# Reshaping a minibinder against a Deinococcus DUF6884 protein

The target is a DUF6884 domain-containing protein from Deinococcus, possibly one domain of it: MTHRSQLEQKGDTVVLVGCVKQKLARAVPAEQLYTSALFRKRARFAQMFGREWLILSALHGVIDPQHTTAPYDMTLKDMKKPERQLWAERVFQQVMPHLPAGSRVILLAGAKYSEFLGPKLQQAGFVIENPLANCCGLGTQQNWLAQAVDQQDW

The starting design is a 66-residue minibinder: QSLFERMNAALAEIEEELDDEELELVEEAFDALLDGRDDEEALALWRRVMRRYYARHGRAGRRRRQ

In silico complex, binder last:
Amino acid sequence: MTHRSQLEQKGDTVVLVGCVKQKLARAVPAEQLYTSALFRKRARFAQMFGREWLILSALHGVIDPQHTTAPYDMTLKDMKKPERQLWAERVFQQVMPHLPAGSRVILLAGAKYSEFLGPKLQQAGFVIENPLANCCGLGTQQNWLAQAVDQQDW
Amino acid sequence: QSLFERMNAALAEIEEELDDEELELVEEAFDALLDGRDDEEALALWRRVMRRYYARHGRAGRRRRQ
Repeated sequence: MTHRSQLEQKGDTVVLVGCVKQKLARAVPAEQLYTSALFRKRARFAQMFGREWLILSALHGVIDPQHTTAPYDMTLKDMKKPERQLWAERVFQQVMPHLPAGSRVILLAGAKYSEFLGPKLQQAGFVIENPLANCCGLGTQQNWLAQAVDQQDW
Repeated sequence: QSLFERMNAALAEIEEELDDEELELVEEAFDALLDGRDDEEALALWRRVMRRYYARHGRAGRRRRQ
């Protein structure tokens, strides 16, 4: 049996990165809009291990990282459960054109962003991974991401 | 015990009580520590978090840090 490294799996992998509240005050490509250190580490991870990566926005659903996006003030934390379920259905539909059969999906997003979307993707037959699921707190999440990138595997 | 381990342990006790601005400073502190490899900057940011936290909470009944 041959085990594939994470870099060897890159061609099969799409990474979905949850957005954060802190944003620049002007329109820029979405990958530059979000200013938190955690977002930057998630993005670096996504660029290393994914064939493609996409940003999950409370307002827009799925955003291409290169698409110019204006700052906005919306977070899933302020949505009630039915609204978060509808958001997840919208995102699921938007992400499907990016996911050929057999794609692996890595989900780097907070619990609210993951709770309904993850199961939908799994039920659709995709391999879903959430590497940060067992990382408690901001320090451990940042450390895990930094180590994965430094070691170029995880 | 490394600086990361000490900061992470301290954070675990209060993280759920931090506001968004304090959480942003925490993210910057760990970034300075892990990516910037700058212990002095990380500690300066951490001290700002603690000053804001205690100013907002005053002398609460929670366990004091030594």

The target site combines loop residues (Lys21, Gln22, Thr35, Ser36, Cys136, Gly137) with helical ones (Ala37, Leu38, Lys41, Lys77, Leu138 to Thr140, Gln142, Asn143). All structures and outcomes here come from computation, not experiment.

Each step changes the template, the best binder so far, and only an improvement replaces it.

## Step 1

Q: What do F4M in helix 1 and E24I in helix 2 do?

A: Predicted binding is weaker. Phe4 packs against target Gly139 and Asn143, whereas methionine only grazes Asn143. Ile24 still meets target Gln22. Losing the flat ring may matter, but neither change is tested alone.

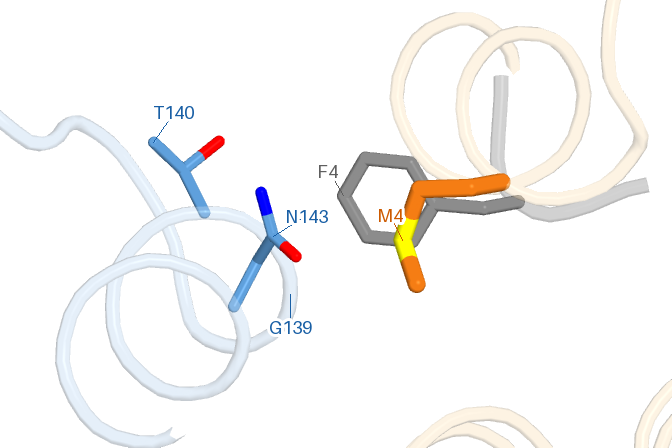
F4M near target Gly139, Thr140 and Asn143, with the old side chain gray, the new orange and target residues blue. These views use one predicted model apiece and draw its polar contacts as dashes; only those that persist from model to model count as bonds in the text.

## Step 2

Q: How does E15W, in helix 1, fare?

A: Predicted binding is much weaker. Glu15 touches target Gly137 and hydrogen-bonds to the Leu138 backbone. Tryptophan yields no reliable pose, perhaps because its bulky ring cannot accept that bond.

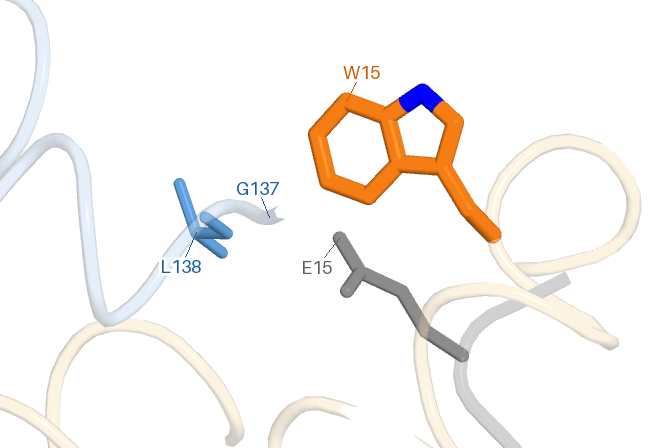
E15W beside target Gly137 and Leu138.

## Step 3

Q: What follows from E24K and D35E, both in helix 2?

A: Predicted binding is stronger, and this becomes the template. Lys24 still packs against target Gln22. Glu35 keeps the salt bridge to target Arg44 and also touches Lys41. Its extra reach may help, though the credit cannot be divided.

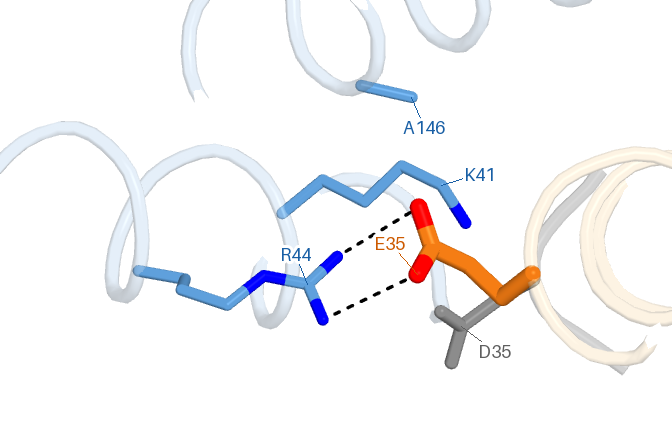
D35E with target Lys41, Arg44 and Ala146.

## Step 4

Q: What about D20S and V26A, also in helix 2?

A: The pair gives stronger predicted binding and is kept. Asp20 rests on target Lys21, while serine only brushes Lys21 and Gln22. Position 26 hardly meets target Leu138 either way. Elsewhere, binder Phe4 reaches target Thr140 and binder Asn8 bonds to the Cys136 backbone, though Glu35 leaves target Lys41. Smaller side chains may let helix 1 settle differently.

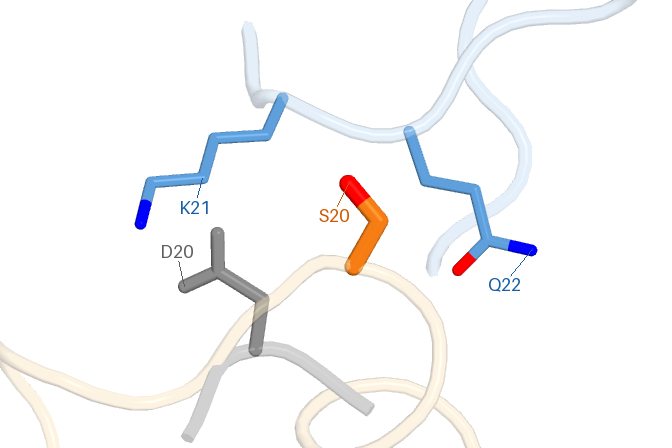
D20S beside target Lys21 and Gln22.

## Step 5

Q: What happens with K24E, which restores the original residue?

A: Predicted binding is stronger, so the template takes this change. Glutamate keeps the packing on target Gln22 and adds a hydrogen bond to Thr35, plausibly because a carboxylate can accept one and lysine cannot. Binder Leu23 and Glu27 also gain contact with target Gln22. In hindsight, D35E probably drove step 3.

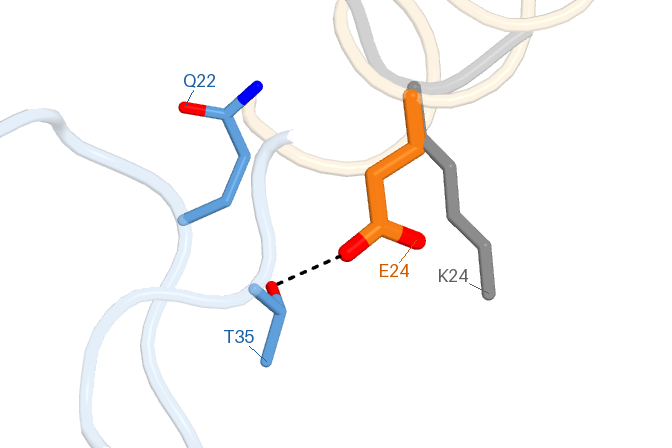
K24E with target Gln22 and Thr35.

## Step 6

Q: How do L18K, in the loop after helix 1, and D31H, in helix 2, fare?

A: Predicted binding is far weaker. The Leu18 backbone bonds to target Lys21, and Asp31 pairs with target Lys41 and bonds to Gln142. The variant has no trustworthy pose. Adding positive charge and removing negative charge near lysines could both hurt.

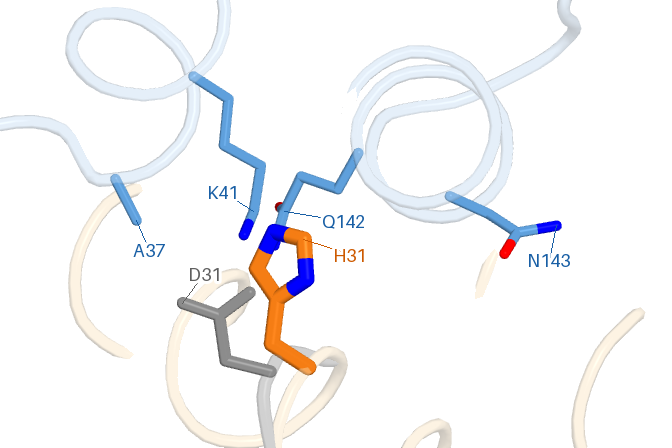
D31H laid onto the earlier pose, with target Ala37, Lys41, Gln142 and Asn143.

## Step 7

Q: What comes of L23N with D31L, both in helix 2?

A: Much weaker binding is predicted, with no dependable pose. Leu23 lies against target Lys21 and Gln22, and asparagine offers less nonpolar surface. Leucine at 31 cannot form the salt bridge to target Lys41. Either loss could be responsible.

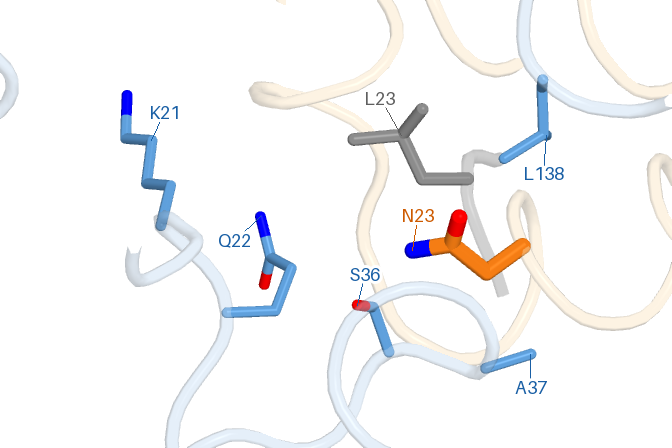
L23N near target Lys21, Gln22, Ser36, Ala37 and Leu138.

## Step 8

Q: What does E27D, one carbon shorter, do in helix 2?

A: It makes predicted binding weaker. Glu27 hydrogen-bonds to target Gln22 and Ser36 and to the backbone of Ala37 and Leu38. Aspartate keeps the backbone bonds and adds one to target Gln142, but loses those to Gln22 and Ser36. With the charge unchanged, reach appears to matter.

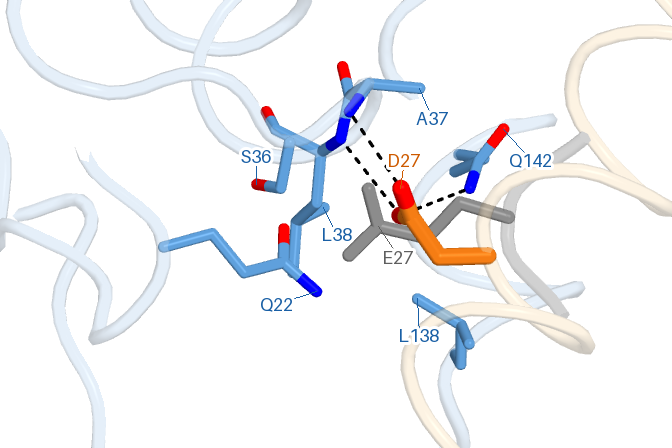
E27D among target Gln22, Ser36, Ala37, Leu38, Leu138 and Gln142.

## Step 9

Q: How about N8F in helix 1 with L23D in helix 2?

A: Predicted binding is far weaker, and the placement is uncertain. Asn8 bonds to the backbone of target Cys136, Gly139 and Thr140, which a phenyl ring cannot do. Aspartate also replaces the nonpolar surface facing target Lys21 and Gln22. Both changes are suspect.

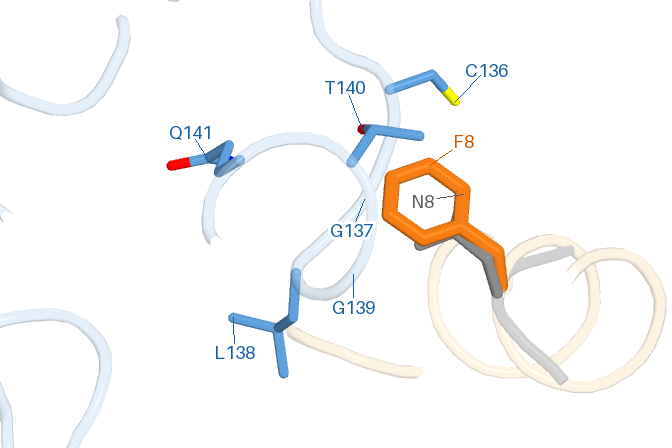
N8F laid onto the earlier pose, beside target Cys136 to Gln141.

## Step 10

Q: What results from E16D in helix 1 and F30E in helix 2?

A: The result is much weaker predicted binding, without a convincing pose. Glu16 only skims target Lys21 and Lys77, while Phe30 covers target Leu138 and Gly139. A charge on that nonpolar patch seems the likelier problem, though it is not isolated.

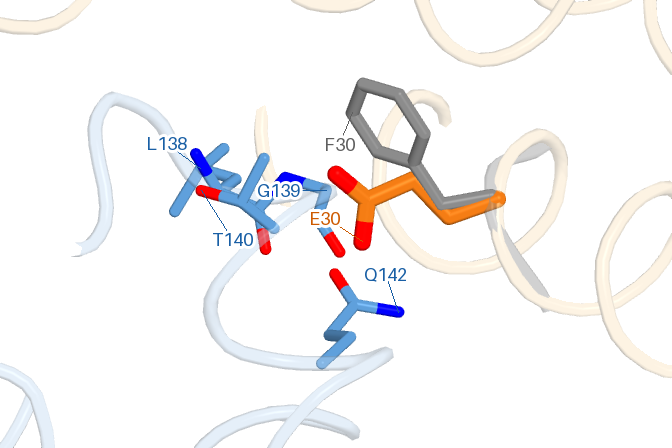
F30E laid onto the earlier pose, with target Leu138, Gly139, Thr140 and Gln142.

## Step 11

Q: What do N8I and D31E do together?

A: Predicted binding is much weaker, and no clear pose emerges. Isoleucine cannot reproduce the bonds from Asn8 to the target backbone. Glu31 retains its charge but may be too long for the spacing of target Lys41 and Gln142.

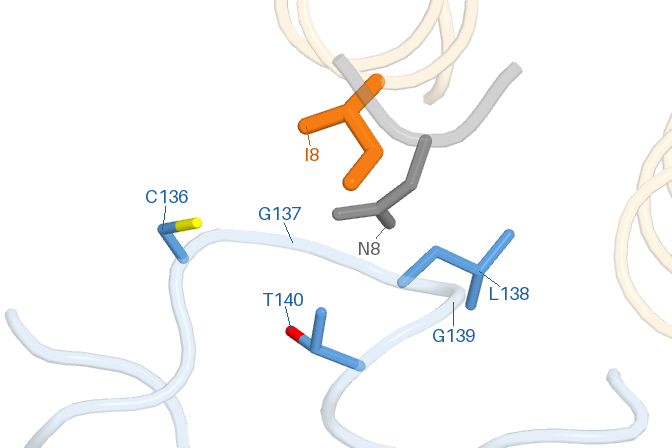
N8I beside target Cys136 to Thr140.

## Step 12

Q: How do S20L and E24L fare in helix 2?

A: They leave predicted binding far weaker. Both leucines pack against target Gln22, with Leu20 also reaching Lys21 and Leu24 reaching Ser36. However, the bond to target Thr35 disappears, and binder Asn8 loses its bonds to Cys136 and Gly139. Added packing apparently does not repay lost polar contacts.

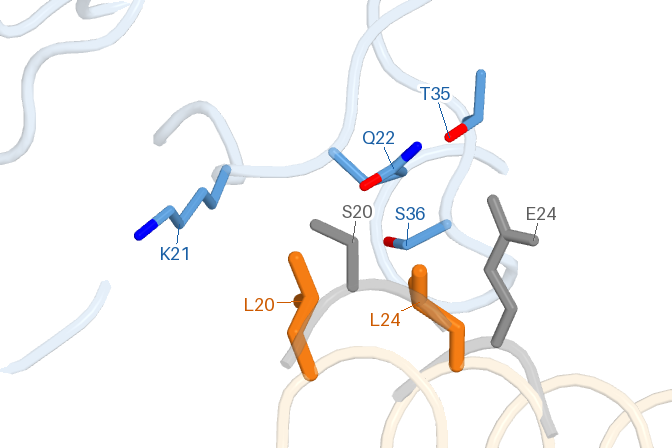
E24L and S20L with target Lys21, Gln22, Thr35 and Ser36.

## Step 13

Q: What follows from F4D and N8D in helix 1?

A: Far weaker binding is predicted, with the pose unresolved. The ring on target Gly139 and Thr140 is gone. Aspartate also lacks the amide donor of Asn8, which may be needed against the target backbone.

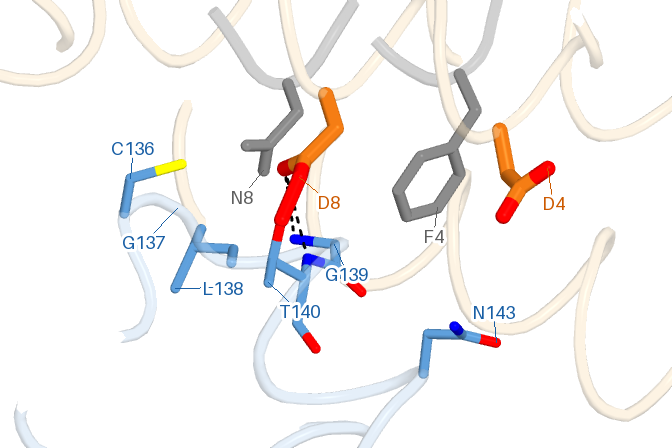
N8D and F4D near target Cys136 to Thr140 and Asn143.

## Step 14

Q: What about F4I with L18Q?

A: Predicted binding is much weaker, with no reliable placement. Branched isoleucine may cover target Gly139 less well than a ring. Leu18 bonds to target Lys21 through its backbone, so contacts do not explain any cost of glutamine.

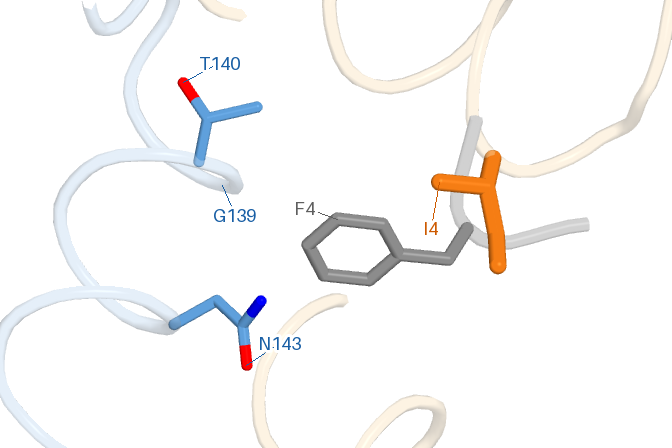
F4I laid onto the earlier pose, with target Gly139, Thr140 and Asn143.

## Step 15

Q: How do F4K and E24K fare?

A: Predicted binding is far weaker, and the binder shifts. Lys4 trades packing on target Gly139 and Thr140 for a bond to Asn143. Lys24 loses the bond to target Thr35, consistent with step 5. A new salt bridge from binder Glu28 to target Arg40 does not compensate.

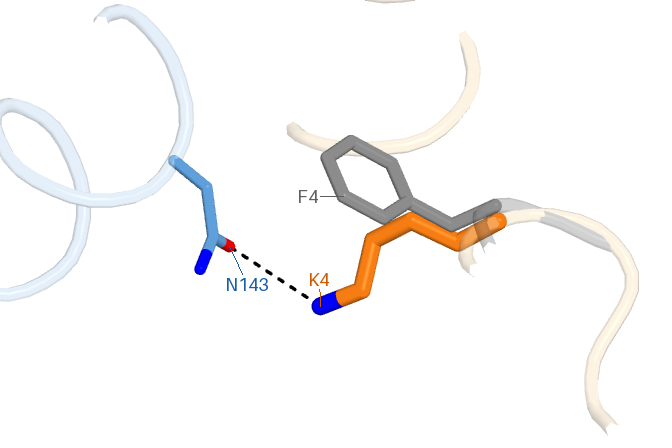
F4K beside target Asn143, with the old binder laid onto the new pose.

## Step 16

Q: What does D19W do in the loop?

A: It gives much weaker predicted binding. Neither residue touches the target steadily, yet binder Glu15 loses its bond to target Leu138, and Leu18 and Leu23 let go of Lys21. The effect looks indirect: aspartate may stabilize the start of helix 2.

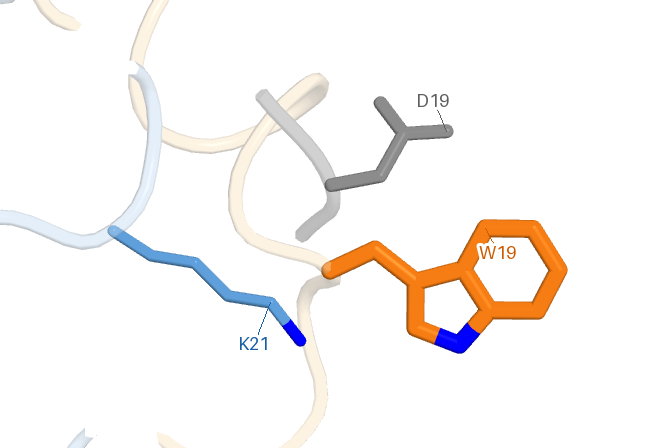
D19W near target Lys21.

## Step 17

Q: What comes of L18I in the loop and L34F in helix 2?

A: Predicted binding is far weaker, and the pose is doubtful. Leu34 fits against target Gln142 and Asn143, where a ring may crowd. Isoleucine could distort the loop that bonds to target Lys21. The pairing leaves the cause open.

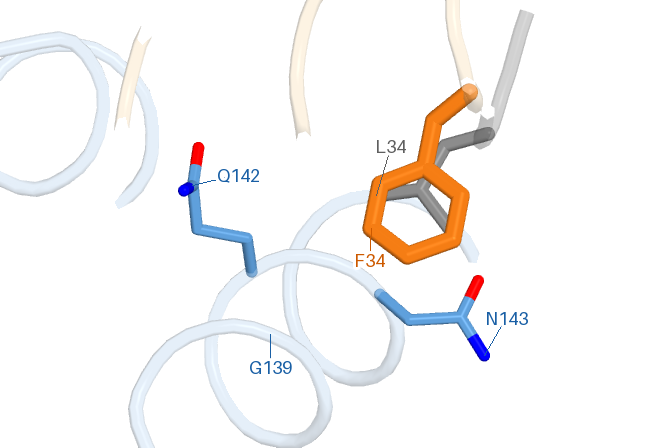
L34F with target Gly139, Gln142 and Asn143.

## What this target wants

The best design comes from step 5 and carries D20S, V26A and D35E. Its predicted binding is much stronger than at the start, and its modelled interface is confident: QSLFERMNAALAEIEEELDSEELELAEEAFDALLEGRDDEEALALWRRVMRRYYARHGRAGRRRRQ

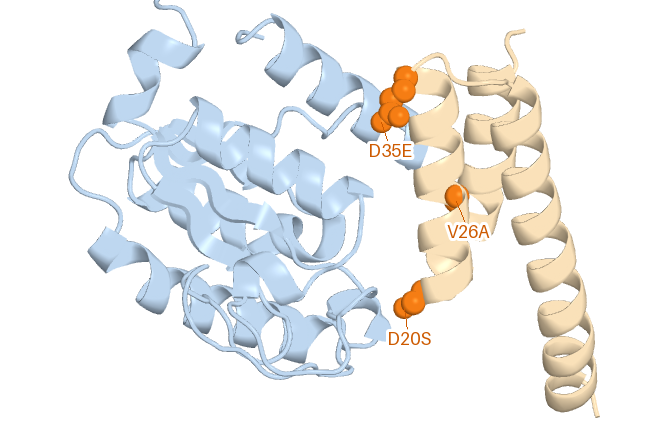
The final complex, target pale blue and binder pale orange, with side chains that differ from the start as orange spheres.

The predictions favor precisely placed polar groups. Binder Glu27 reaches target Gln22, Ser36 and the backbone of Ala37 and Leu38, while Glu24 bonds to Thr35 and Glu15 to the Leu138 backbone. Single changes support each of these glutamates.

Paired changes suggest, less firmly, keeping binder Asn8 against the target backbone and Asp31 opposite Lys41. They also point to phenylalanines at 4 and 30 around target Gly139, and leucines at 18, 23 and 34. Small residues at 20 and 26 and glutamate at 35 accompany predicted gains.

The predictions disfavor shortening Glu27, lysine at 24, tryptophan at 15 or 19, and designs that trade hydrogen bonds for bulk or put charge in place of nonpolar packing.